# Reading an antibody interface on Tad2

The surface covered by this antibody Fv combines a short helix, the loop after it and neighboring strands, with hydrophobic side chains lying among charged ones. It belongs to an Enterococcus protein of the Thoeris anti-defense Tad2 family.

Target sequence: MKLNIKEALVLAHSQGKCVVREKWIDIGFELSVMATNTADCCWLIDNRTDPIAPAKRWNPDLEDLTADDWKVI

Starting design: VH: QVQLVQSGAEVKKPGSSVKVSCKASGGTFSKSLISWVRQAPGQGLEWMGGILTIFGTTNYAQKFQGRVTITADESTSTAYMELSSLRSEDTAVYYCARANPLGSPSEDGFAVWGQGTLVTVSS VL: AIRMTQSPSSVSASVGDRVTITCRASQGIKKYLAWYQQKPGRAPKLLISTASTRQSGVPSRFSGGGSGRGFTLTISSLQLEDFATYYCQQSYRGIWTFGQGTKVEIK

The two are predicted to dock like this:
């Protein structure tokens, strides 16, 4: 299900899940974003680690914020 | 403006290894996809592999799996490609190229290329 | 790996001609296809990304199209500076491949 950033983050946060751009999946990147409602803001997650752990703060650009291909994972 | 500057030409013997550097300047290295593409004399372009610099995530073409290692050093904005067990058919120009697939759609392709590094493998 | 097949392998053309180069993928790649121009002794130059997105500074006579498995690069009115070899390249699912190239030669 493809969502805009607002829809995706609200849904993912309610389910304790992350969000990803369909584009990132399509080009073979194993990345996702975890939104927090804390001073840490949003984290960029490296999905290849075991266990999965946040690695860096997510610094979105305008393209990310306006995209409509967001998915909950 | 982003530039990629590669290390100089090398002459190698069969069975040895080569490590080519690719230094980025004038742009954001931390969200880059740096790929290595080679071209043997008179031949087409061949993608070898790439590294997404934000986590050091690598993908390699199956042909080179086990022989190629691609790394990046964010502190120096430099990517490296090491090819081991060299053979005469590895004689080629080796290019690094940069895309920003985590950015806008116009940045999905390799818009910035290094000048190329000639690697000659001869006995 | 996804194989990319270009046709024709070469074309002889005159200034002003319309040239169309075709690239076919061995499986669906959505729109994740780029076109490059390369002149002898030079690094490739990106012309088009994402099947149809023309890069800044690329003349409007270059256009790309297609999706799925079939893609085209069209040069609507060939100029002297367009004689080069053209490559397509797919970027789907993390393992990327180039087509074998199409040489555009002066007639």
């Amino acid at each position: 299900m493809k969502l805009n950033i607002k829809e995706a983050l609200v849904l993912a946060h309610s389910q304790g899940k992350c969000v990803v751009r369909e584009k990132w999946i399509d080009i073979g990147f194993e990345l996702s974003v975890m939104a927090t409602n804390t001073a840490d803001c949003c984290w960029l997650i490296d999905n290849r680690t075991d266990p999965i752990a946040p690695a860096k703060r997510w610094n979105p650009d305008l393209e990310d914020l306006t995209a409509d291909d967001w998915k909950v994972i | 403006q982003v530039q990629l500057v590669q290390s100089g030409a090398e002459v190698k013997k069969p069975g040895s290894s080569v490590k080519v550097s690719c230094k980025a300047s004038g742009g954001t290295f931390s969200k880059s996809l740096i790929s290595w593409v080679r071209q043997a004399p008179g031949q087409g372009l061949e993608w070898m592999g790439g590294i997404l610099t934000i986590f050091g995530t690598t993908n390699y073409a199956q042909k080179f799996q086990g022989r190629v290692t691609i790394t990046a050093d964010e502190s120096t904005s430099t990517a490296y490609m090491e090819l081991s067990s060299l053979r005469s058919e590895d004689t080629a120009v080796y290019y690094c190229a940069r895309a920003n697939p985590l950015g806008s759609p116009s940045e999905d392709g390799f818009a910035v290329w290094g000048q190329g590094t000639l690697v000659t493998v001869s006995s | 790996a996804i194989r990319m097949t270009q046709s024709p392998s070469s074309v002889s053309a005159s200034v002003g001609d319309r040239v169309t180069i075709t690239c076919r993928a061995s499986q669906g790649i959505k729109k994740y296809l780029a076109w490059y121009q390369q002149k002898p002794g030079r690094a490739p130059k990106l012309l088009i990304s994402t099947a149809s997105t023309r890069q800044s500074g690329v003349p409007s006579r270059f256009s790309g199209g297609g999706s799925g498995r079939g893609f085209t690069l069209t040069i609507s009115s060939l100029q002297l500076e367009d004689f080069a070899t053209y490559y397509c390249q797919q970027s789907y699912r993390g393992i990327w491949t180039f087509g074998q190239g199409t040489k555009v030669e002066i007639k």

All structures and binding effects here come from computer modelling, not measurement. The prefixes H: and L: mark the binder's heavy and light chains, numbered sequentially along each chain, and unprefixed residues are the target's.

At the start, CDR-H2 covers Phe29, Leu31, Leu44 and their neighbors, CDR-H3 reaches Lys23 and Trp24, and the light chain gathers around Asp26 and Ile27. Each variant is compared with the reference, the best design up to that point.

## 1. L:Tyr92Phe

The predicted binding call for L:Tyr92Phe is essentially no change. This CDR-L3 ring rests against Asp26 with or without its hydroxyl, so the hydroxyl appears dispensable. The starting design remains the reference.

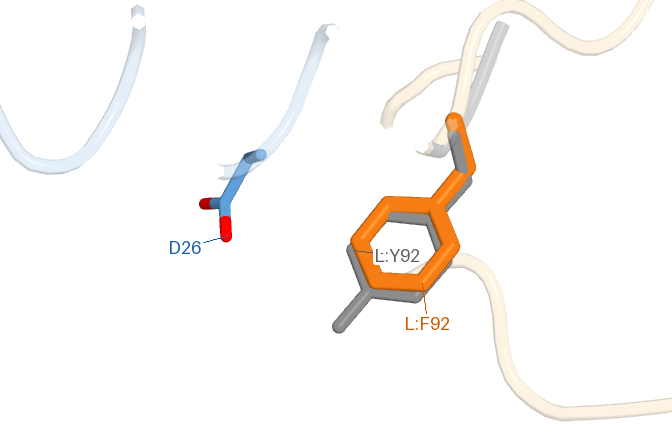
L:Tyr92Phe beside Asp26, with the old side chain in gray, the new one in orange and the target in blue. Dashes in these pictures mark polar contacts in a single prediction; the description keeps to bonds found in a majority of the models.

## 2. H:Gly56Val + H:Leu102Lys

In the model, H:Gly56Val + H:Leu102Lys seems unfavorable to binding. Position 56 in CDR-H2 has no lasting target contact either way. In CDR-H3, leucine lies against Trp24, Phe29 and Leu31, whereas lysine only grazes Asp61 and Glu63, and H:Pro101 also loses Ile27. Giving up hydrophobic packing is the likelier cause, though the two changes are not separated. Neither is kept.

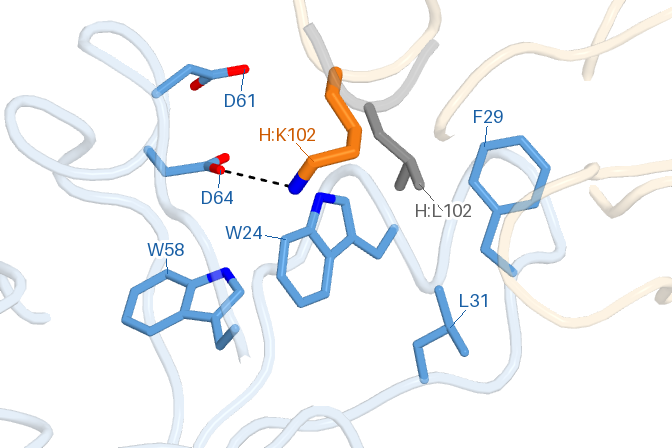
H:Leu102Lys with Trp24, Phe29, Leu31, Trp58, Asp61 and Asp64.

## 3. H:Thr58Glu

When introduced into this binder, H:Thr58Glu has little predicted effect on binding. The CDR-H2 threonine only brushes Arg48, and glutamate makes no steady contact. An opposite charge nearby does not guarantee a salt bridge, and threonine stays.

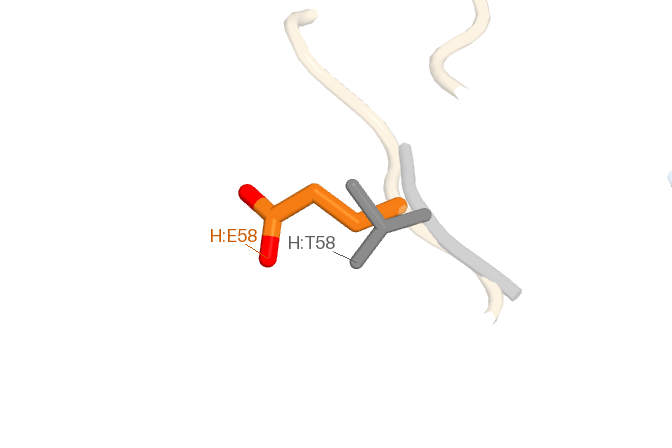
H:Thr58Glu, with no target residue near enough to draw.

## 4. H:Ile54Asp + H:Phe55Lys

With H:Ile54Asp + H:Phe55Lys, the binder is expected to bind less avidly. In CDR-H2, isoleucine contacts Leu44 and Lys56 and makes a backbone hydrogen bond to the latter, while aspartate scarcely reaches Lys56. Phenylalanine spans Leu31, Leu44, Ile45, Asp46, Ala55 and Lys56, of which lysine retains only the two leucines.

Elsewhere, H:Asn59 gains Gly28 and Phe29, but other contacts go, including the H:Asp108 salt bridge to Lys23. Two charges probably suit this largely hydrophobic patch poorly. The pair is dropped.

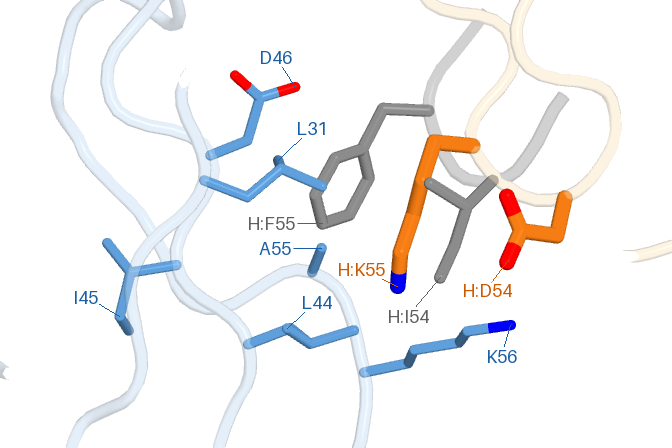
H:Ile54Asp + H:Phe55Lys with Leu31, Leu44, Ile45, Asp46, Ala55 and Lys56.

## 5. H:Gly103Ala + L:Tyr32Lys + L:Arg93Asn

For H:Gly103Ala + L:Tyr32Lys + L:Arg93Asn, predicted affinity falls. Alanine preserves the CDR-H3 backbone hydrogen bond to Lys23, although H:Pro101 loses its own. In CDR-L1, lysine still touches Asp26 but lacks the tyrosine's hydrogen bond to it and its contact with Ile27. In CDR-L3, asparagine loses the arginine's backbone bond to Asp26. A looser hold around Asp26 plausibly contributes, but no change can be singled out, and none is retained.

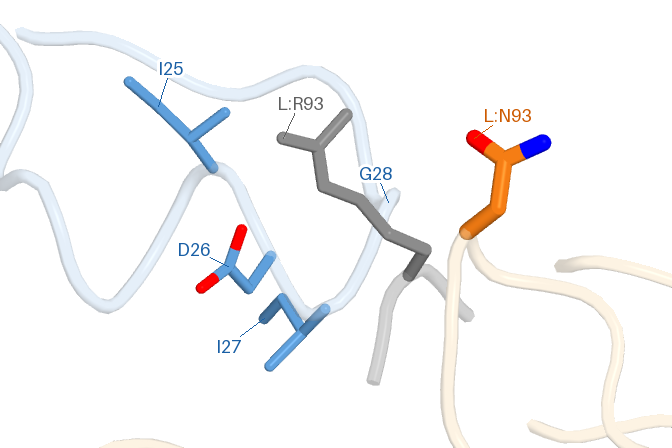
L:Arg93Asn with Ile25, Asp26, Ile27 and Gly28.

## 6. H:Asn59Gln

Next is H:Asn59Gln, and modelled affinity is about maintained. This CDR-H2 asparagine has no persistent contact in the reference, and the longer amide merely skims Gly28. The extra reach seems to add little, so the reference stands.

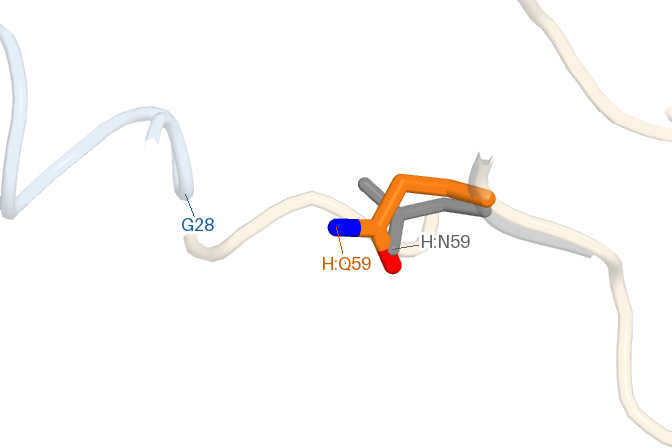
H:Asn59Gln near Gly28.

## 7. H:Leu52Phe + H:Ile54Asp

The computed call for H:Leu52Phe + H:Ile54Asp is no real change. Phenylalanine meets Phe29 as leucine does. Aspartate keeps the backbone bond to Lys56 but gives up the packing with Leu44 and Lys56, and H:Phe55 loses Ile45. Since aspartate is tolerated here, suspicion in variant 4 shifts toward the lysine, unless the new ring is compensating. Neither change is adopted.

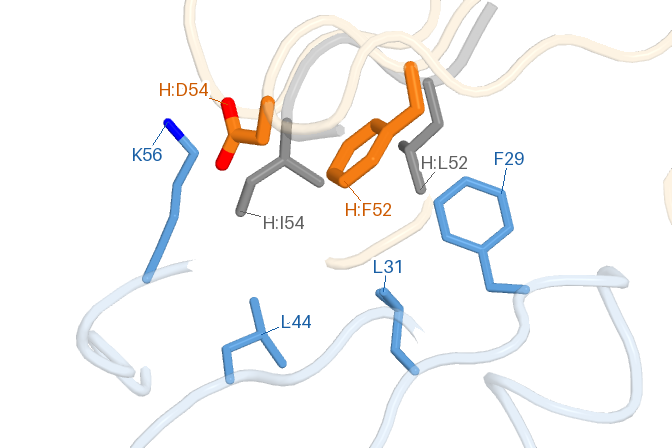
H:Leu52Phe + H:Ile54Asp with Phe29, Leu31, Leu44 and Lys56.

## 8. H:Asn59Ala + L:Gly94Arg

Placed in the reference, H:Asn59Ala + L:Gly94Arg seems inconsequential for predicted binding. Alanine, like asparagine, has no stable partner. In CDR-L3, arginine trades the glycine's backbone bond with Ile27 for contact with Gly28, while L:Arg93 stops packing against Asp26. The exchange may roughly balance, and the reference is unchanged.

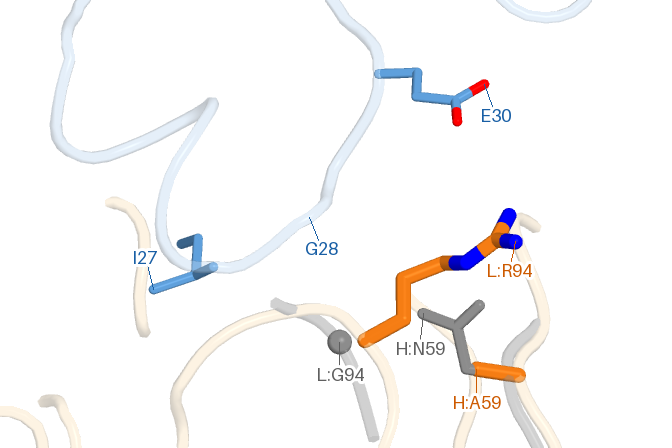
H:Asn59Ala + L:Gly94Arg with Ile27, Gly28 and Glu30.

## 9. L:Lys30Arg + L:Tyr92Asn

Introducing L:Lys30Arg + L:Tyr92Asn greatly impairs predicted binding. In the reference, the CDR-L1 lysine forms salt bridges with Glu22 and Asp26, and the tyrosine lies against Asp26. The variant cannot be placed reliably, so its contacts offer no explanation. Arginine keeps the charge but alters its geometry, and asparagine removes the ring. Either could matter, and both are discarded.

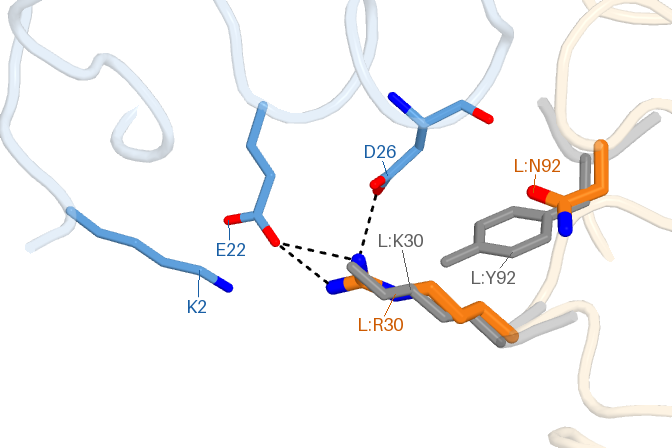
L:Lys30Arg + L:Tyr92Asn with Lys2, Glu22 and Asp26.

## 10. H:Thr57Gln + L:Arg93Lys

With H:Thr57Gln + L:Arg93Lys, the model suggests the binder may well bind more avidly. The CDR-H2 threonine contacts only Arg48. Glutamine keeps that contact, lies along Glu30, and hydrogen bonds to Asp46 and the Glu30 backbone. Lysine reproduces the arginine's packing and backbone bond with Asp26.

A longer, neutral amide suits this polar rim and is the likelier source of the gain, though it is not tested alone. Both changes enter the reference.

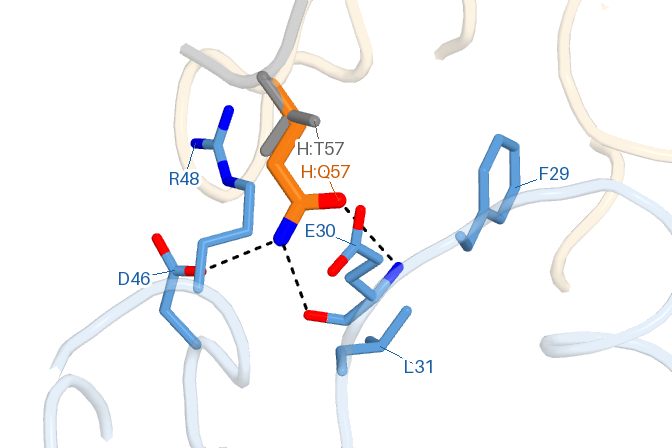
H:Thr57Gln with Phe29, Glu30, Leu31, Asp46 and Arg48.

## 11. H:Phe55Leu

For H:Phe55Leu, computed affinity rises relative to the reference. Leucine holds Leu31, Leu44 and Asp46 while releasing Ile45, Ala55 and Lys56. H:Asn59 gains a hydrogen bond to Arg48, and H:Leu102 loses Phe29. The contacts alone do not explain the gain, but a smaller hydrophobic side chain may let the loop settle better. This variant becomes the reference.

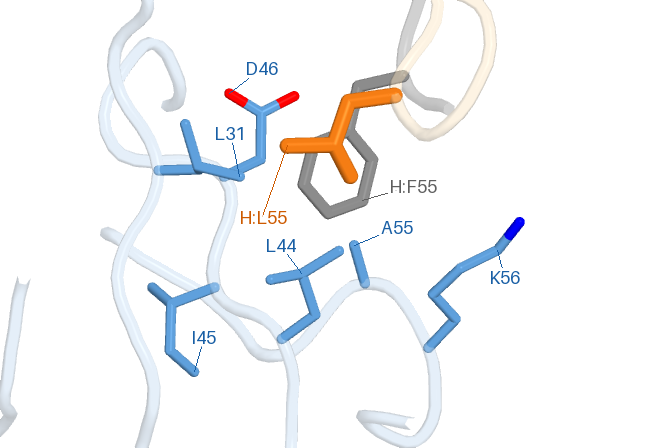
H:Phe55Leu with Leu31, Leu44, Ile45, Asp46, Ala55 and Lys56.

## 12. H:Leu33Ile + H:Ser104Asp + H:Gly109Asp

Now comes H:Leu33Ile + H:Ser104Asp + H:Gly109Asp, and predicted affinity improves. In CDR-H1, isoleucine contacts Phe29 just as leucine does. Neither CDR-H3 aspartate engages the target steadily, and the serine's faint contact with Lys23 and Glu63 disappears.

Elsewhere, H:Leu52 gains Leu31, H:Gln57 gains Phe29 and H:Pro105 gains Glu63, while H:Gly103 loses its bond to Lys23. The benefit may be indirect, through loop positioning, and cannot be assigned to one change. All three are carried forward.

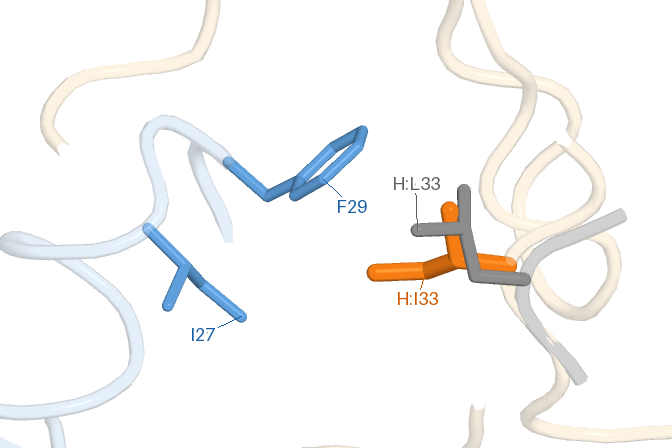
H:Leu33Ile with Ile27 and Phe29.

## 13. H:Leu52Phe + H:Thr58Val

The predicted call for H:Leu52Phe + H:Thr58Val is a loss. Leucine now touches both Phe29 and Leu31, but phenylalanine reaches only Phe29. Threonine now makes a backbone bond to Arg48, which valine loses. Despite some new contacts nearby, H:Ile33 loses Phe29, H:Leu55 loses Leu44, and H:Lys31 loses its salt bridge to Asp64.

Both positions accept changes in variants 3 and 7, so the remodelled loop may have become less forgiving, or valine may fit poorly. The reference stands.

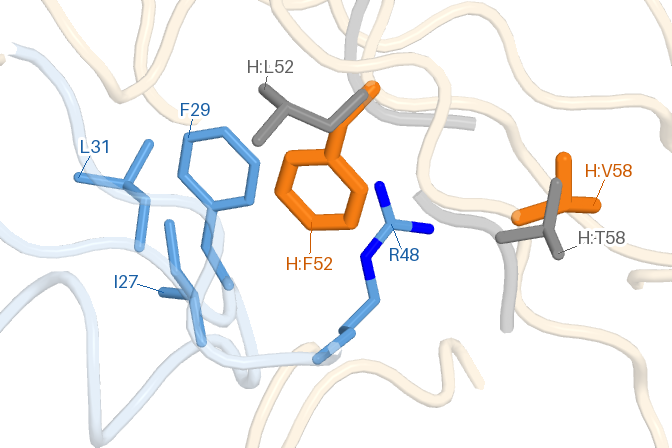
H:Leu52Phe + H:Thr58Val with Ile27, Phe29, Leu31 and Arg48.

## 14. H:Leu55Lys + L:Ser91Ala + L:Gly94Glu

In the model, H:Leu55Lys + L:Ser91Ala + L:Gly94Glu seems strongly unfavorable to binding. The changes replace the leucine against Leu31, Leu44 and Asp46, a CDR-L3 serine at the fringe of Asp26 and Ile27, and the glycine bonded to the Ile27 backbone. No dependable pose emerges. Lysine in a hydrophobic patch and glutamate near the acidic Asp26 are both plausible liabilities. None of the changes is kept.

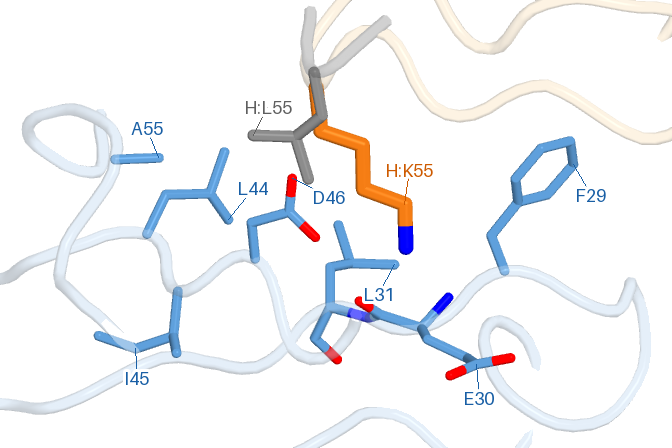
H:Leu55Lys laid onto the earlier design's pose, with Phe29, Glu30, Leu31, Leu44, Ile45, Asp46 and Ala55.

## 15. H:Asp108Glu + L:Tyr92Asn + L:Gly94Asn

When introduced together, H:Asp108Glu + L:Tyr92Asn + L:Gly94Asn impairs modelled binding. Glutamate preserves the CDR-H3 salt bridge with Lys23. L:Asn92 exchanges ring packing for a hydrogen bond to the Asp26 backbone, L:Asn94 loses the bond to Ile27 and hardly meets Gly28, and L:Trp96 loses Phe29. Since variant 8 tolerates losing the Ile27 bond, the missing ring is a reasonable suspect, as in variant 9. The set is dropped.

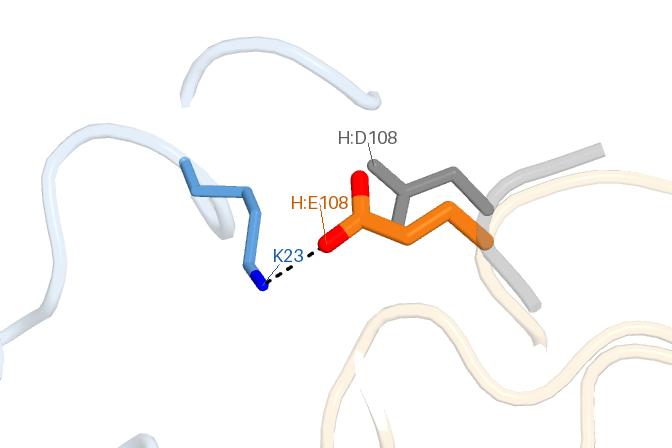
H:Asp108Glu beside Lys23.

## 16. H:Ile33Tyr + H:Leu55Lys + L:Ser91Phe

With H:Ile33Tyr + H:Leu55Lys + L:Ser91Phe, the binder is expected to bind far less avidly. Tyrosine keeps the contact with Phe29, and phenylalanine presses against Ile27, which serine only grazes. Lysine retains the leucine's contacts and adds a hydrogen bond to the Leu44 backbone and a salt bridge with Asp50. CDR-H3 gains some packing, while H:Gln57 loses Phe29, H:Asn59 loses Gly28 and L:Trp96 loses Ile27.

These contacts do not account for so large a drop. Burying a charge may be costly, or the two rings may crowd their neighbors. The reference is retained.

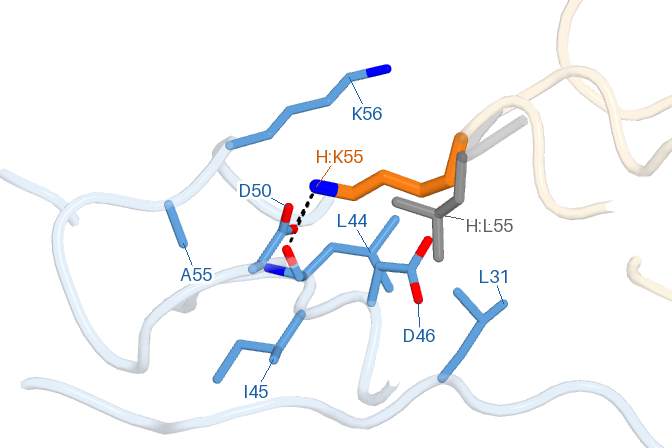
H:Leu55Lys with Leu31, Leu44, Ile45, Asp46, Asp50, Ala55 and Lys56.

## The resulting design

The best design is variant 12, which carries H:Leu33Ile + H:Phe55Leu + H:Thr57Gln + H:Ser104Asp + H:Gly109Asp + L:Arg93Lys. Its predicted binding is far better than the start's, and its interface is modelled with confidence.

Final design: VH: QVQLVQSGAEVKKPGSSVKVSCKASGGTFSKSIISWVRQAPGQGLEWMGGILTILGQTNYAQKFQGRVTITADESTSTAYMELSSLRSEDTAVYYCARANPLGDPSEDDFAVWGQGTLVTVSS VL: AIRMTQSPSSVSASVGDRVTITCRASQGIKKYLAWYQQKPGRAPKLLISTASTRQSGVPSRFSGGGSGRGFTLTISSLQLEDFATYYCQQSYKGIWTFGQGTKVEIK

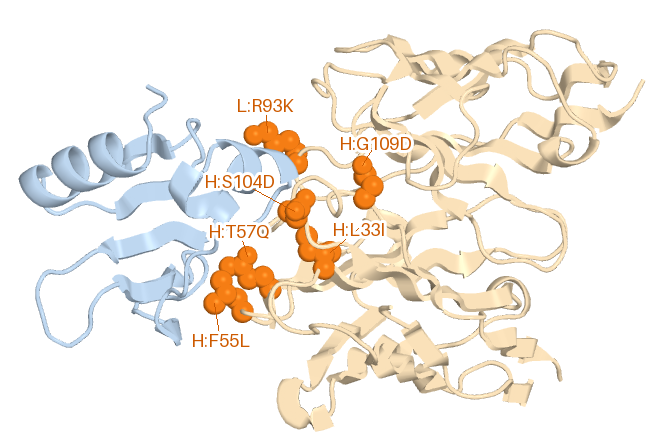
The whole final complex, with the target in pale blue, the binder in pale orange and side chains that differ from the start as orange spheres.

## What this target wants

The predictions favor moderately sized hydrophobic side chains over Trp24, Phe29, Leu31 and Leu44, supplied by H:Ile33, H:Leu52, H:Ile54, H:Leu55 and H:Leu102. The preference for leucine over phenylalanine at H:55 is the only gain traced to a single change. At the polar rim, they favor a long amide at H:57 that reaches Glu30 and Asp46.

Around Asp26 and Ile27, the favored arrangement keeps L:Lys30, L:Tyr32 and an aromatic ring at L:92, with backbone bonds from lysine or arginine at L:93 and glycine at L:94. Complementary charges complete the modelled interface: H:Asp108 with Lys23, framework H:Glu74 with Lys56, and H:Lys31 with Asp61 and Asp64.

The predictions argue against lysine at H:55 or H:102, asparagine at L:92, and adding rings at H:33 and L:91 together, although each warning comes from combined changes. Throughout, they reward a side chain's fit to its surroundings more reliably than extra contacts.